Side-chain changes in a nanobody designed against a DUF2141 domain-containing protein

A loop tryptophan is the most distinctive residue of the site considered here, on a DUF2141 domain-containing protein from Sphingomonadaceae. The site also includes a leucine followed by two aspartates, and a loop that mixes polar and hydrophobic side chains.

Target sequence: MIPLALVAITALHAVPQRDLGKAEGACRPSETGPAFMVQVDGLKDRSGLLKLEVYPSTDADFLDDDTHLVEKGLVFRRVEVSPAMTGPVRICVRVPSPGRYAISLLHDRNGDHRFNISIDGIGFASNPKLGWSKPKASNSSAIATSGITPTVIVINYRHGLSMRPDRP

Starting nanobody (VHH) sequence: QVQLVESGGGLVQPGGSLRLSCAASGFKLRDYSTYWVRQAPGKGPEWLSHMDNDNGDKKYTDSVKGRFTISRDNAKNTLYLQMNSLKPDDTAVYYCVAFTFSSGFRSYWGQGTQVTVSS

Backbone model:
């Protein structure tokens, strides 16, 4: 018979990797914060899934492996939704406290839960101009208040050998 | 220990050919988006070619399209750039680059290999 403490540990490992950070990131009905309300601009189409992720705002942790972040007790949030068929597309994500967080947004246009640079889209808070090296956390962050913080992320897509918005 | 090592550069006359290799260790190239990038003296980096990790889709910048061919041998964990009809303007240091966003961001660069096309 497994002790109760060991059962609790195995229950924590039951969360699928793709679902890490989702329970913590889901906004509540009548959410009061701290949370971001992210408006998604520049979508090429409304296909597939949008995956919004929140990271610590340091270069060491930004875009790090989700399992690694959670095991270290660092902030990680995930919200995955289908884009609205019409009208504005907005994603609410909770954060643990007011402060600065790095935010990524992937448009997984074929729903395969992978980033394929040839077909998918990507954006970051503060909308940095994308190169081929990892964006700096300082250029990919937003500051959350105790309330609901609006921010806009513009999605970039592959154009030849570069990543940029479809429309300037 | 993660590493990308380019080789196959050298001096070649205009119209000649070279094949660059990029051997990867510590990770599987097939799981990454892969690129060839060159940097000529006094110029910024020029991204030449891409090979998609999923379907093997290949893209080229206009200046090399039809002359350069990117390919990958997964058994040897090696990326290649076949360069034909070389011109003096192709003189540069050539780098291979591998990156992914699938389980966090990872980006690796090789040390570069010199290609000189001299008439």
């Amino acid at each position: 018979m497994i002790p109760l403490a060991l059962v609790a540990i195995t229950a924590l490992h039951a969360v699928p990797q793709r679902d890490l950070g989702k329970a913590e990131g889901a906004c509540r009905p009548s959410e009061t914060g701290p949370a971001f309300m992210v408006q998604v601009d520049g979508l090429k189409d409304r296909s597939g899934l949008l995956k919004l992720e929140v990271y610590p705002s340091t270069d060491a942790d930004f875009l790090d492996d989700d399992t690694h972040l959670v095991e270290k007790g660092l902030v990680f949030r995930r919200v995955e939704v289908s884009p609205a068929m019409t009208g504005p597309v907005r994603i609410c994500v909770r954060v643990p406290s007011p402060g600065r967080y790095a935010i990524s947004l992937l448009h997984d246009r074929n729903g395969d839960h992978r980033f394929n640079i040839s077909i998918d889209g990507i954006g970051f808070a503060s909308n940095p101009k994308l190169g081929w090296s990892k964006p700096k956390a300082s250029n990919s962050s937003a500051i959350a208040t105790s309330g609901i913080t609006p921010t806009v992320i513009v999605i970039n897509y592959r154009h030849g050998l570069s990543m940029r918005p479809d429309r300037p | 220990q993660v590493q990308l090592v380019e080789s196959g550069g050298g001096l070649v006359q205009p119209g000649g050919s070279l094949r660059l290799s990029c051997a990867a260790s510590g990770f599987k190239l097939r799981d990454y988006s892969t690129y060839w990038v060159r940097q000529a003296p006094g110029k910024g980096p020029e991204w030449l070619s891409h090979m998609d990790n999923d379907n093997g889709d290949k893209k080229y910048t206009d200046s090399v399209k039809g002359r350069f061919t990117i390919s990958r041998d997964n058994a040897k964990n090696t990326l290649y750039l076949q360069m034909n009809s070389l011109k003096p303007d192709d003189t540069a240091v050539y780098y291979c680059v591998a990156f992914t966003f699938s389980s966090g961001f990872r980006s690796y660069w090789g040390q570069g290999t010199q290609v000189t096309v001299s008439s």

All structures and binding effects described are computed estimates that await experimental confirmation. Numbering is sequential along each chain and follows no antibody scheme. Each candidate introduces one or more changes into the baseline, the best binder up to that point, and is compared with it.

1. S103N replaces a serine in CDR3 of the binder with a longer amide. The starting design has no reliably modelled position on the target, so the serine's contacts are unknown. The predicted outcome of S103N for engagement of the target is an improvement. Asn103 forms a hydrogen bond with target Asp65, and its extra reach may help settle CDR3 against this acidic stretch. The change is carried forward.

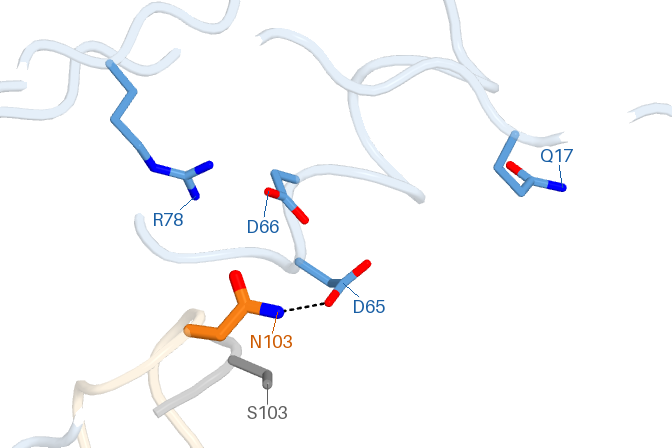
S103N near target Gln17, Asp65, Asp66 and Arg78, with the old side chain in gray, the new one in orange and target residues in blue. Throughout, dashed lines are the polar contacts of just the one model drawn; only those that persist from model to model count as bonds in the text.

2. F105W enlarges a CDR3 aromatic residue that lies against target Leu63 and Lys134 and shares a backbone hydrogen bond with Leu63. With F105W, the modelled complex seems about as tightly bound as before. The tryptophan keeps these contacts and extends to target Ser133 and Pro135, but the added surface brings no evident benefit in this setting. The baseline is unchanged.

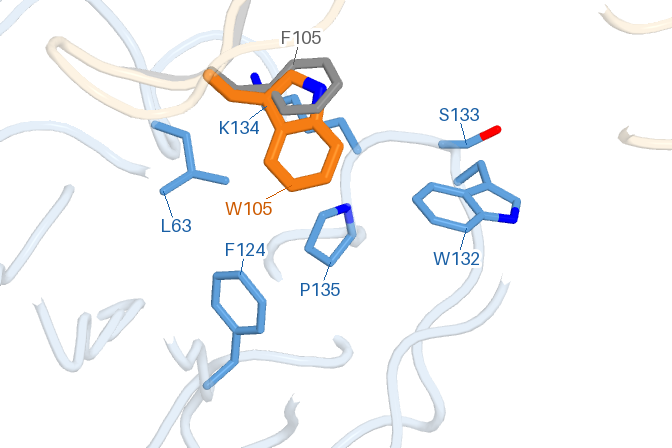
F105W with target Leu63, Phe124 and the stretch from Trp132 to Pro135.

3. This candidate combines Y35F in CDR1 with F105W and S107T in CDR3. In the baseline, Tyr35 rests against target Trp132, Phe105 meets target Leu63 and Lys134, and Ser107 has no persistent partner. With these changes, the binder is predicted to bind the target more tightly. Phe35 contacts target Ile117 as well as Trp132, and Thr107 grazes the same tryptophan. Trp105 retains the old contacts and adds target Phe124 and Trp132, Ser133 and Pro135, while binder Phe101 gains target Leu106. A more continuous hydrophobic surface is a plausible cause, although no single change can be credited. All three enter the baseline.

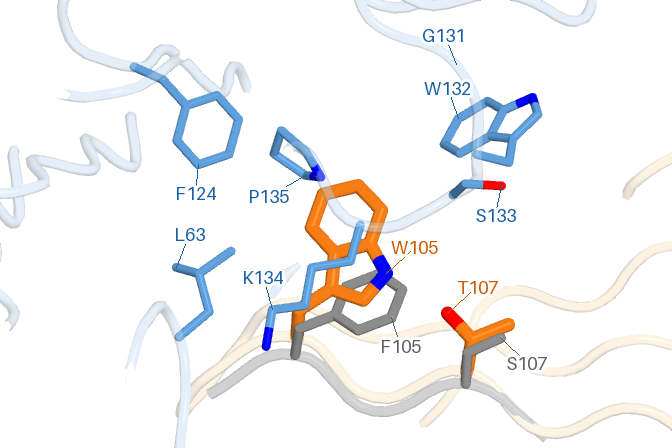
F105W and S107T with target Leu63, Phe124 and the stretch from Gly131 to Pro135.

4. R106V puts a short hydrophobic side chain in place of a CDR3 arginine that forms a salt bridge with target Asp65. The computed outcome for engagement of the target is essentially no change. Val106 makes no lasting contact. Binder Asn53 also loses its hydrogen bond to the backbone of target Phe115, and binder Asp54 its salt bridge with target Arg114. These interactions may contribute little on balance, as is common for polar pairs that compete with water. Arg106 stays.

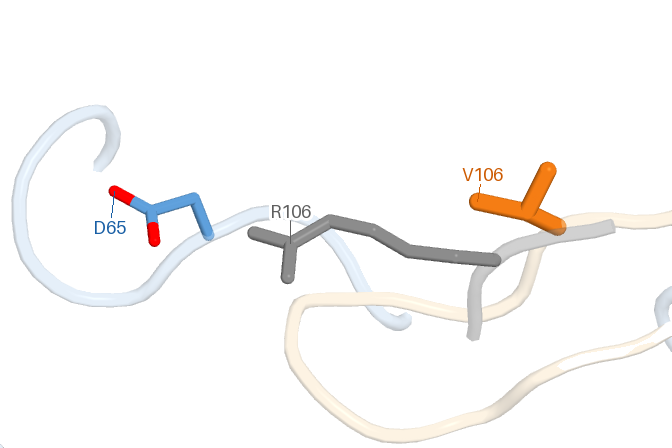
R106V beside target Asp65.

5. H50N and D52E in CDR2 accompany T100S in CDR3. Binder His50 contacts target Ile117 and Arg158, hydrogen bonding to the latter. Binder Asp52 sits against target Ile117 and Ser118, with hydrogen bonds to the Ile117 backbone and to Ser118, and binder Thr100 only brushes target Phe115. With these changes, the modelled complex seems more loosely bound. Asn50 keeps only the hydrogen bond, Glu52 shifts to target Asn116 and Ser118, and Ser100 has no stable contact. Binder Trp47 gains target Leu161, but binder Ser33, Asn53 and Asp54 lose contacts along the target's Phe115–Ile117 segment. A poorer fit to that loop may be responsible, though the changes cannot be separated. None is kept.

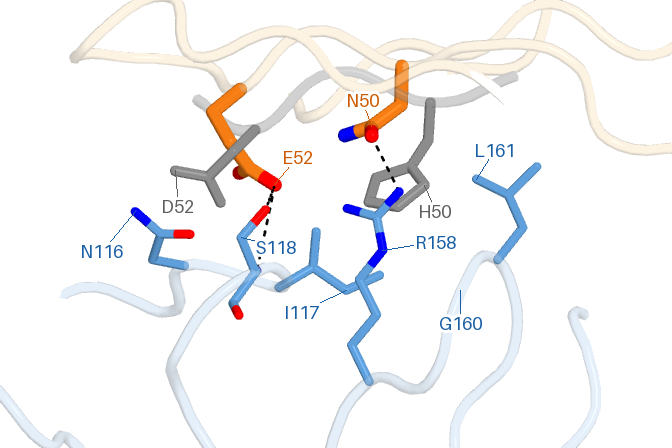
D52E and H50N with target Asn116, Ile117, Ser118, Arg158, Gly160 and Leu161.

6. D52Q alone lengthens and neutralizes the CDR2 aspartate that bonds to target Ser118 and the Ile117 backbone. With D52Q, the binder is expected to bind the target less tightly. Gln52 hydrogen bonds to target Asn116 and Ser118 but leaves Ile117. Binder Asn53 and Asp54 lose their respective contacts with target Phe115 and Asn116, and the salt bridge from binder Asp57 to target Arg158 opens. As with glutamate, the longer side chain appears to disturb the alignment of CDR2 with the loop. The baseline stands.

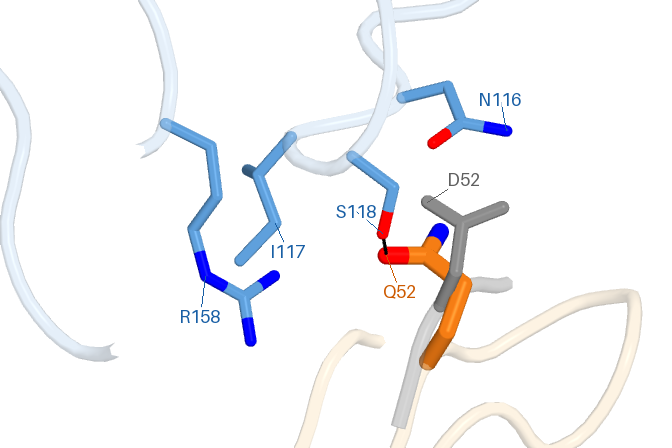
D52Q with target Asn116, Ile117, Ser118 and Arg158.

7. S33N introduces an amide at a CDR1 position where serine touches target Ile117. The predicted outcome for engagement of the target is an improvement. Asn33 keeps that contact and hydrogen bonds to the backbone of target Phe115 and Ile117. An amide can both donate and accept hydrogen bonds, which probably suits this stretch of main chain. Elsewhere, binder Asn53 trades its bond to target Phe115 for contact with Asn116, and binder Lys59 reaches target Gly160 and Leu161. Binder Asp54 and Phe101 leave target Asn116 and Leu106, respectively. S33N is carried forward.

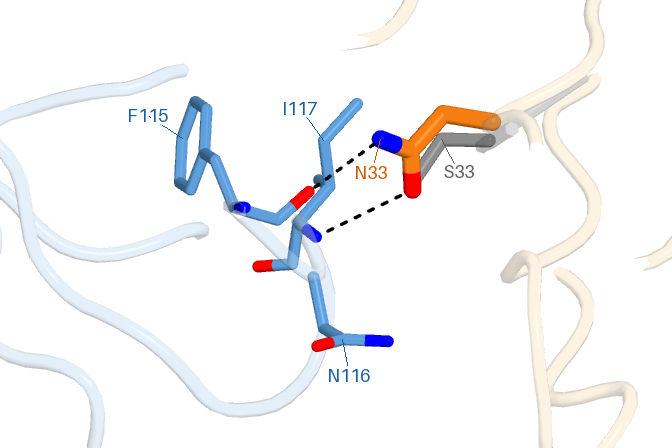
S33N beside target Phe115, Asn116 and Ile117.

8. D57E adds a methylene group to a CDR2 aspartate that hydrogen bonds to target Ser118 and pairs with target Arg158. With D57E, the computed complex seems more loosely bound. Glu57 makes the same interactions, so its own contacts do not explain the result. Binder Lys59 loses target Gly160 and binder Phe99 loses target Ile117, suggesting that the extra length is accommodated at a cost elsewhere. Asp57 is retained.

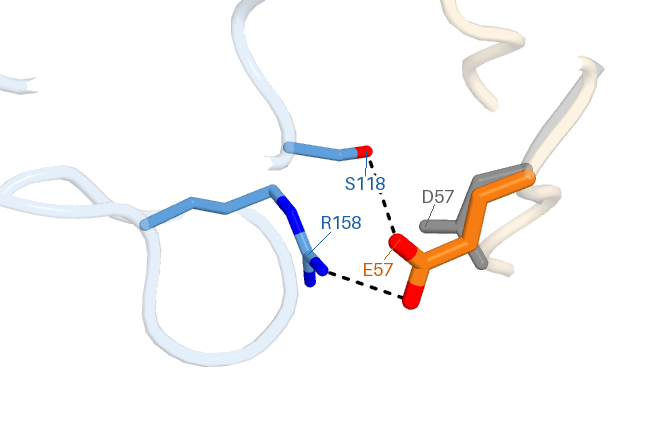
D57E with target Ser118 and Arg158.

9. D52N removes the charge but preserves the size of binder Asp52, which in the current baseline simply rests against target Ser118. With D52N, the binder is predicted to bind the target much less tightly. Asn52 hydrogen bonds to target Asn116 and Ser118, and binder Asn53 and Phe101 gain contacts, but binder Lys59 leaves target Gly160 and Leu161, and binder Phe99 leaves target Ile117. The contacts do not readily account for so large a loss. Taken with the glutamine and glutamate candidates, the result suggests a preference for a side chain that is both short and acidic. The change is discarded.

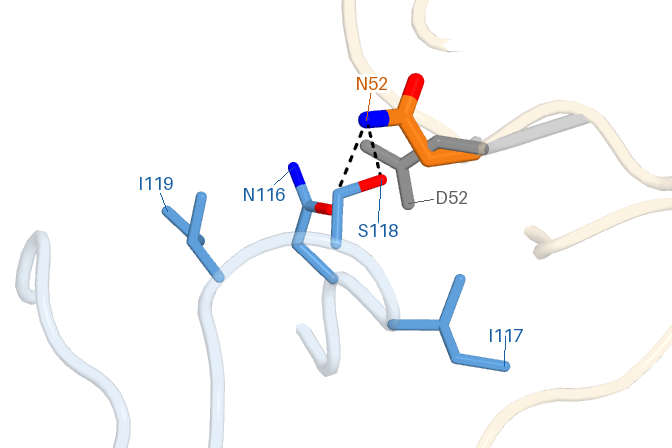
D52N beside the target loop from Asn116 to Ile119.

10. F99L substitutes a smaller aliphatic side chain for a CDR3 ring that lies against target Phe115 and Ile117. The modelled outcome for engagement of the target is an improvement. Leu99 only skims target Ile117 and Trp132, while binder Asp52 recovers its hydrogen bond to the target Ile117 backbone. Less bulk here may allow the loop to seat better against CDR2. Leu99 joins the baseline.

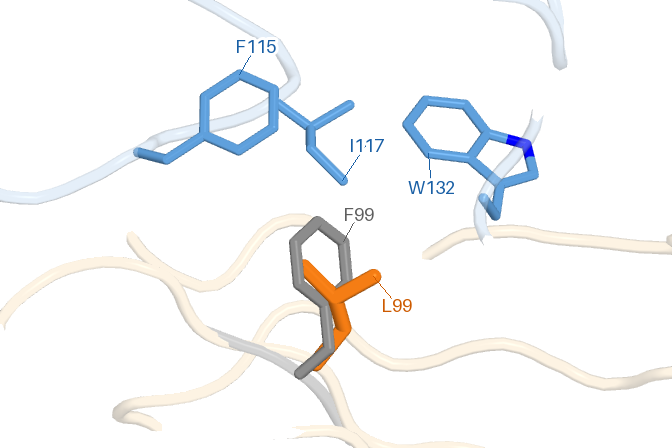
F99L with target Phe115, Ile117 and Trp132.

11. D54E lengthens a CDR2 aspartate that sits near the like charge of target Asp112. With D54E, the predicted complex seems more loosely bound. Glu54 remains near that charge but forms a salt bridge with target Arg114 and touches target Asn116, and CDR3 gains some packing. However, binder Asp31 loses its own salt bridge with that arginine, and binder Asn33 loses its bonds to the target backbone. The new ion pair probably displaces more useful interactions. Asp54 stays.

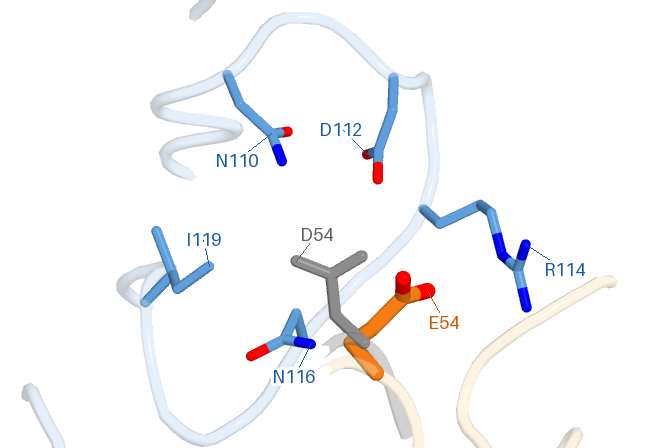
D54E with target Asn110, Asp112, Arg114, Asn116 and Ile119.

12. G104R places a long, positive side chain at a CDR3 glycine that lightly contacts target Leu63, Asp64 and Asp65. With G104R, the binder is computed to bind the target less tightly. Arg104 lies along both aspartates and forms a salt bridge with target Asp64, yet binder Asn33 and Asp52 lose their hydrogen bonds to the target backbone. The added bulk, or the loss of glycine's conformational freedom, may shift the binder enough to outweigh the charge match. Gly104 is retained.

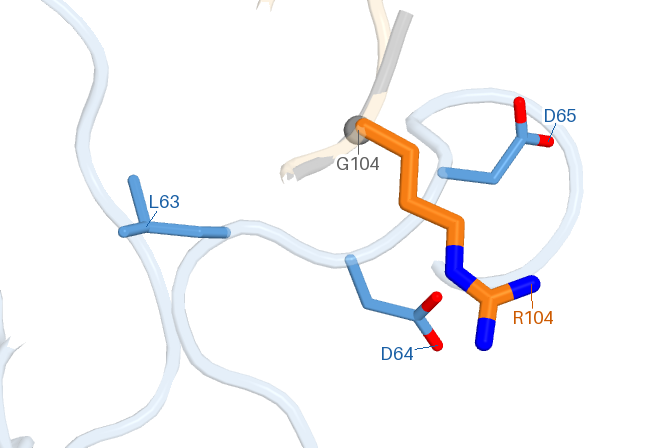
G104R beside target Leu63, Asp64 and Asp65.

13. R106Y replaces a CDR3 arginine that, in this baseline, no longer has a consistent partner on the target. The expected outcome for engagement of the target is an improvement. Tyr106 forms a hydrogen bond with target Asp65. Its rigid ring may present a donor more reliably than the flexible arginine does, whereas the valine tried earlier has none in its side chain. The change is carried forward.

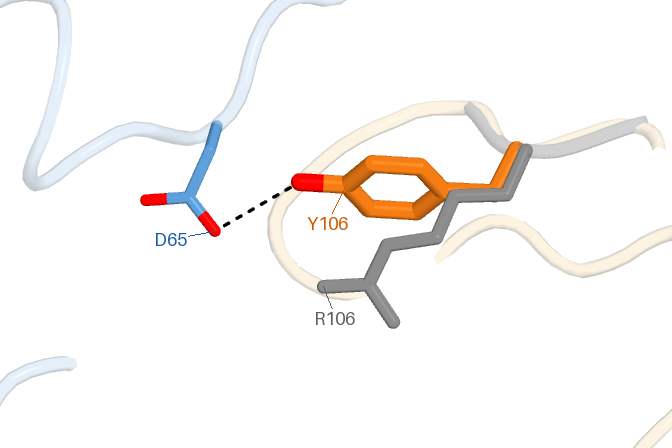
R106Y beside target Asp65.

14. W105F restores the original CDR3 phenylalanine. The tryptophan here contacts target Leu63, Lys134 and Pro135 and shares a backbone hydrogen bond with Leu63. With W105F, the modelled complex seems far more loosely bound. Phe105 keeps all these interactions and adds target Ser133, so local contacts do not explain the loss. Binder Asp54 and Leu99 gain contacts, while binder Asp52 loses its bond to the target Ile117 backbone. Since the two rings are about equivalent in candidate 2, the value of the larger one probably depends on the surrounding residues. Trp105 stays.

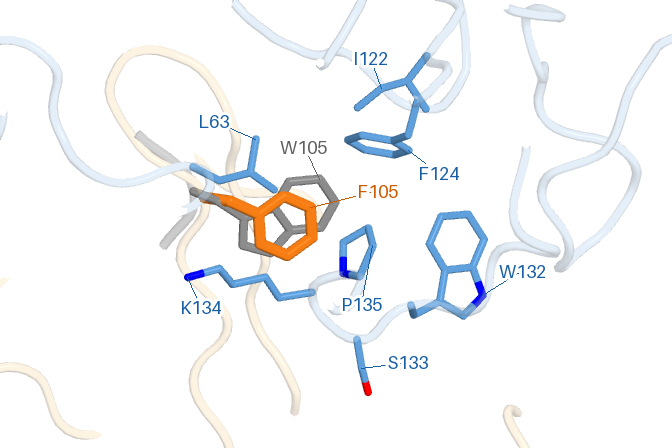
W105F with target Leu63, Ile122, Phe124 and the stretch from Trp132 to Pro135.

15. L99F, N103G and W105Q alter CDR3 together. In the baseline, Leu99 grazes target Ile117 and Trp132, Asn103 rests against target Gln17 and Asp66, and Trp105 spans target Leu63, Lys134 and Pro135. With these changes, the binder is predicted to bind the target far less tightly. Phe99 meets target Trp132 and Ser133, Gly103 only brushes the target's Leu63–Asp65 stretch, and Gln105 has no stable contact, losing even the backbone bond. Binder Phe101, Tyr106 and Thr107 find new contacts, but binder Asn33 loses its backbone partners and binder Phe35 leaves target Ile117. The pattern suggests a shifted pose, which cannot be assigned to any one change. None is adopted.

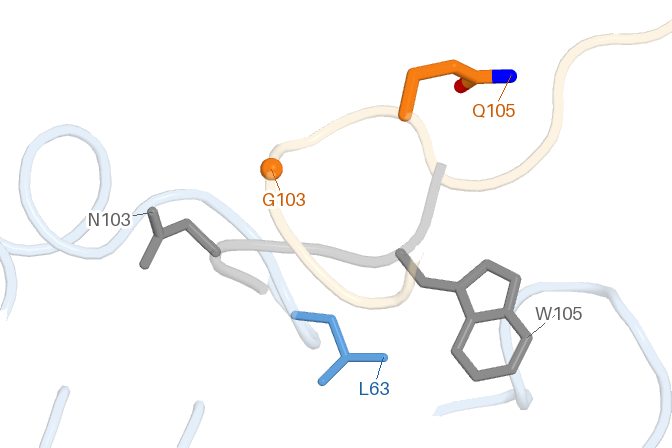
W105Q and N103G near target Leu63, with the old binder superimposed on the new pose.

16. Y106T keeps a hydroxyl group but shortens the CDR3 side chain that hydrogen bonds to target Asp65. The computed outcome for engagement of the target is a loss. Thr106 makes no lasting contact, most likely because its hydroxyl cannot reach the aspartate. Tyr106 is retained.

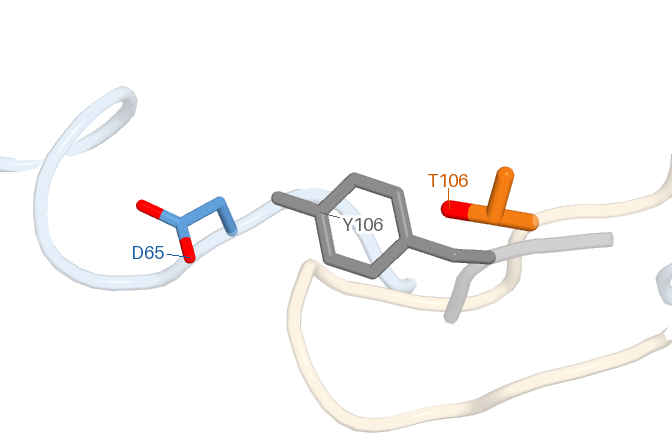
Y106T beside target Asp65.

The best design overall is candidate 13, which carries S33N, Y35F, F99L, S103N, F105W, R106Y and S107T. It is predicted to engage the target far better than the starting nanobody, and its interface is modelled with confidence.

Final sequence: QVQLVESGGGLVQPGGSLRLSCAASGFKLRDYNTFWVRQAPGKGPEWLSHMDNDNGDKKYTDSVKGRFTISRDNAKNTLYLQMNSLKPDDTAVYYCVALTFSNGWYTYWGQGTQVTVSS

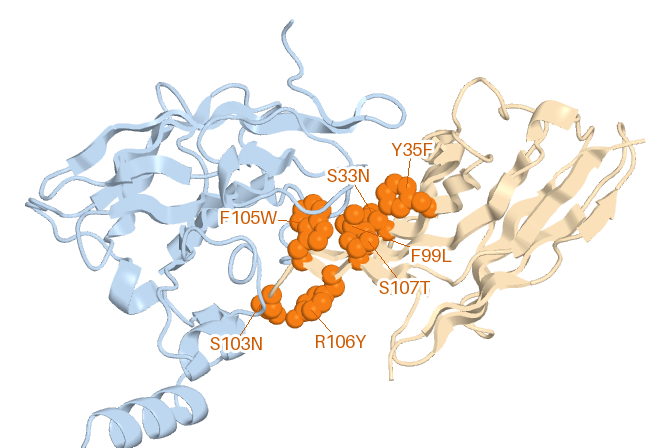
The whole final complex, with the target in pale blue, the binder in pale orange and the side chains that differ from the start as orange spheres.

The predictions favor a binder that holds the backbone of the target's Phe115–Ser118 loop with short polar side chains, namely an amide at position 33 and an aspartate at 52. Binder Phe101 adds a main-chain bond to target Phe115 and lies against target Leu63, Phe115 and Ile122. Around this core, binder Asp31 pairs with target Arg114, and binder His50 and Asp57 engage target Arg158.

For the hydrophobic surface, the favored design has Phe35 against target Ile117 and Trp132, framework Trp47 against the same tryptophan, and leucine in preference to phenylalanine at 99. In that setting, position 105 needs the large ring of tryptophan, which spans target Leu63, Lys134 and Pro135. At the target's acidic stretch, the models favor neutral polar residues with sufficient reach, as in binder Asn103 and Tyr106.

The predictions argue against lengthening the binder's aspartates at 52, 54 or 57, neutralizing 52, placing arginine at 104, and shrinking 105 or 106. They also disfavor gaining a salt bridge at the expense of hydrogen bonds to the target loop's backbone.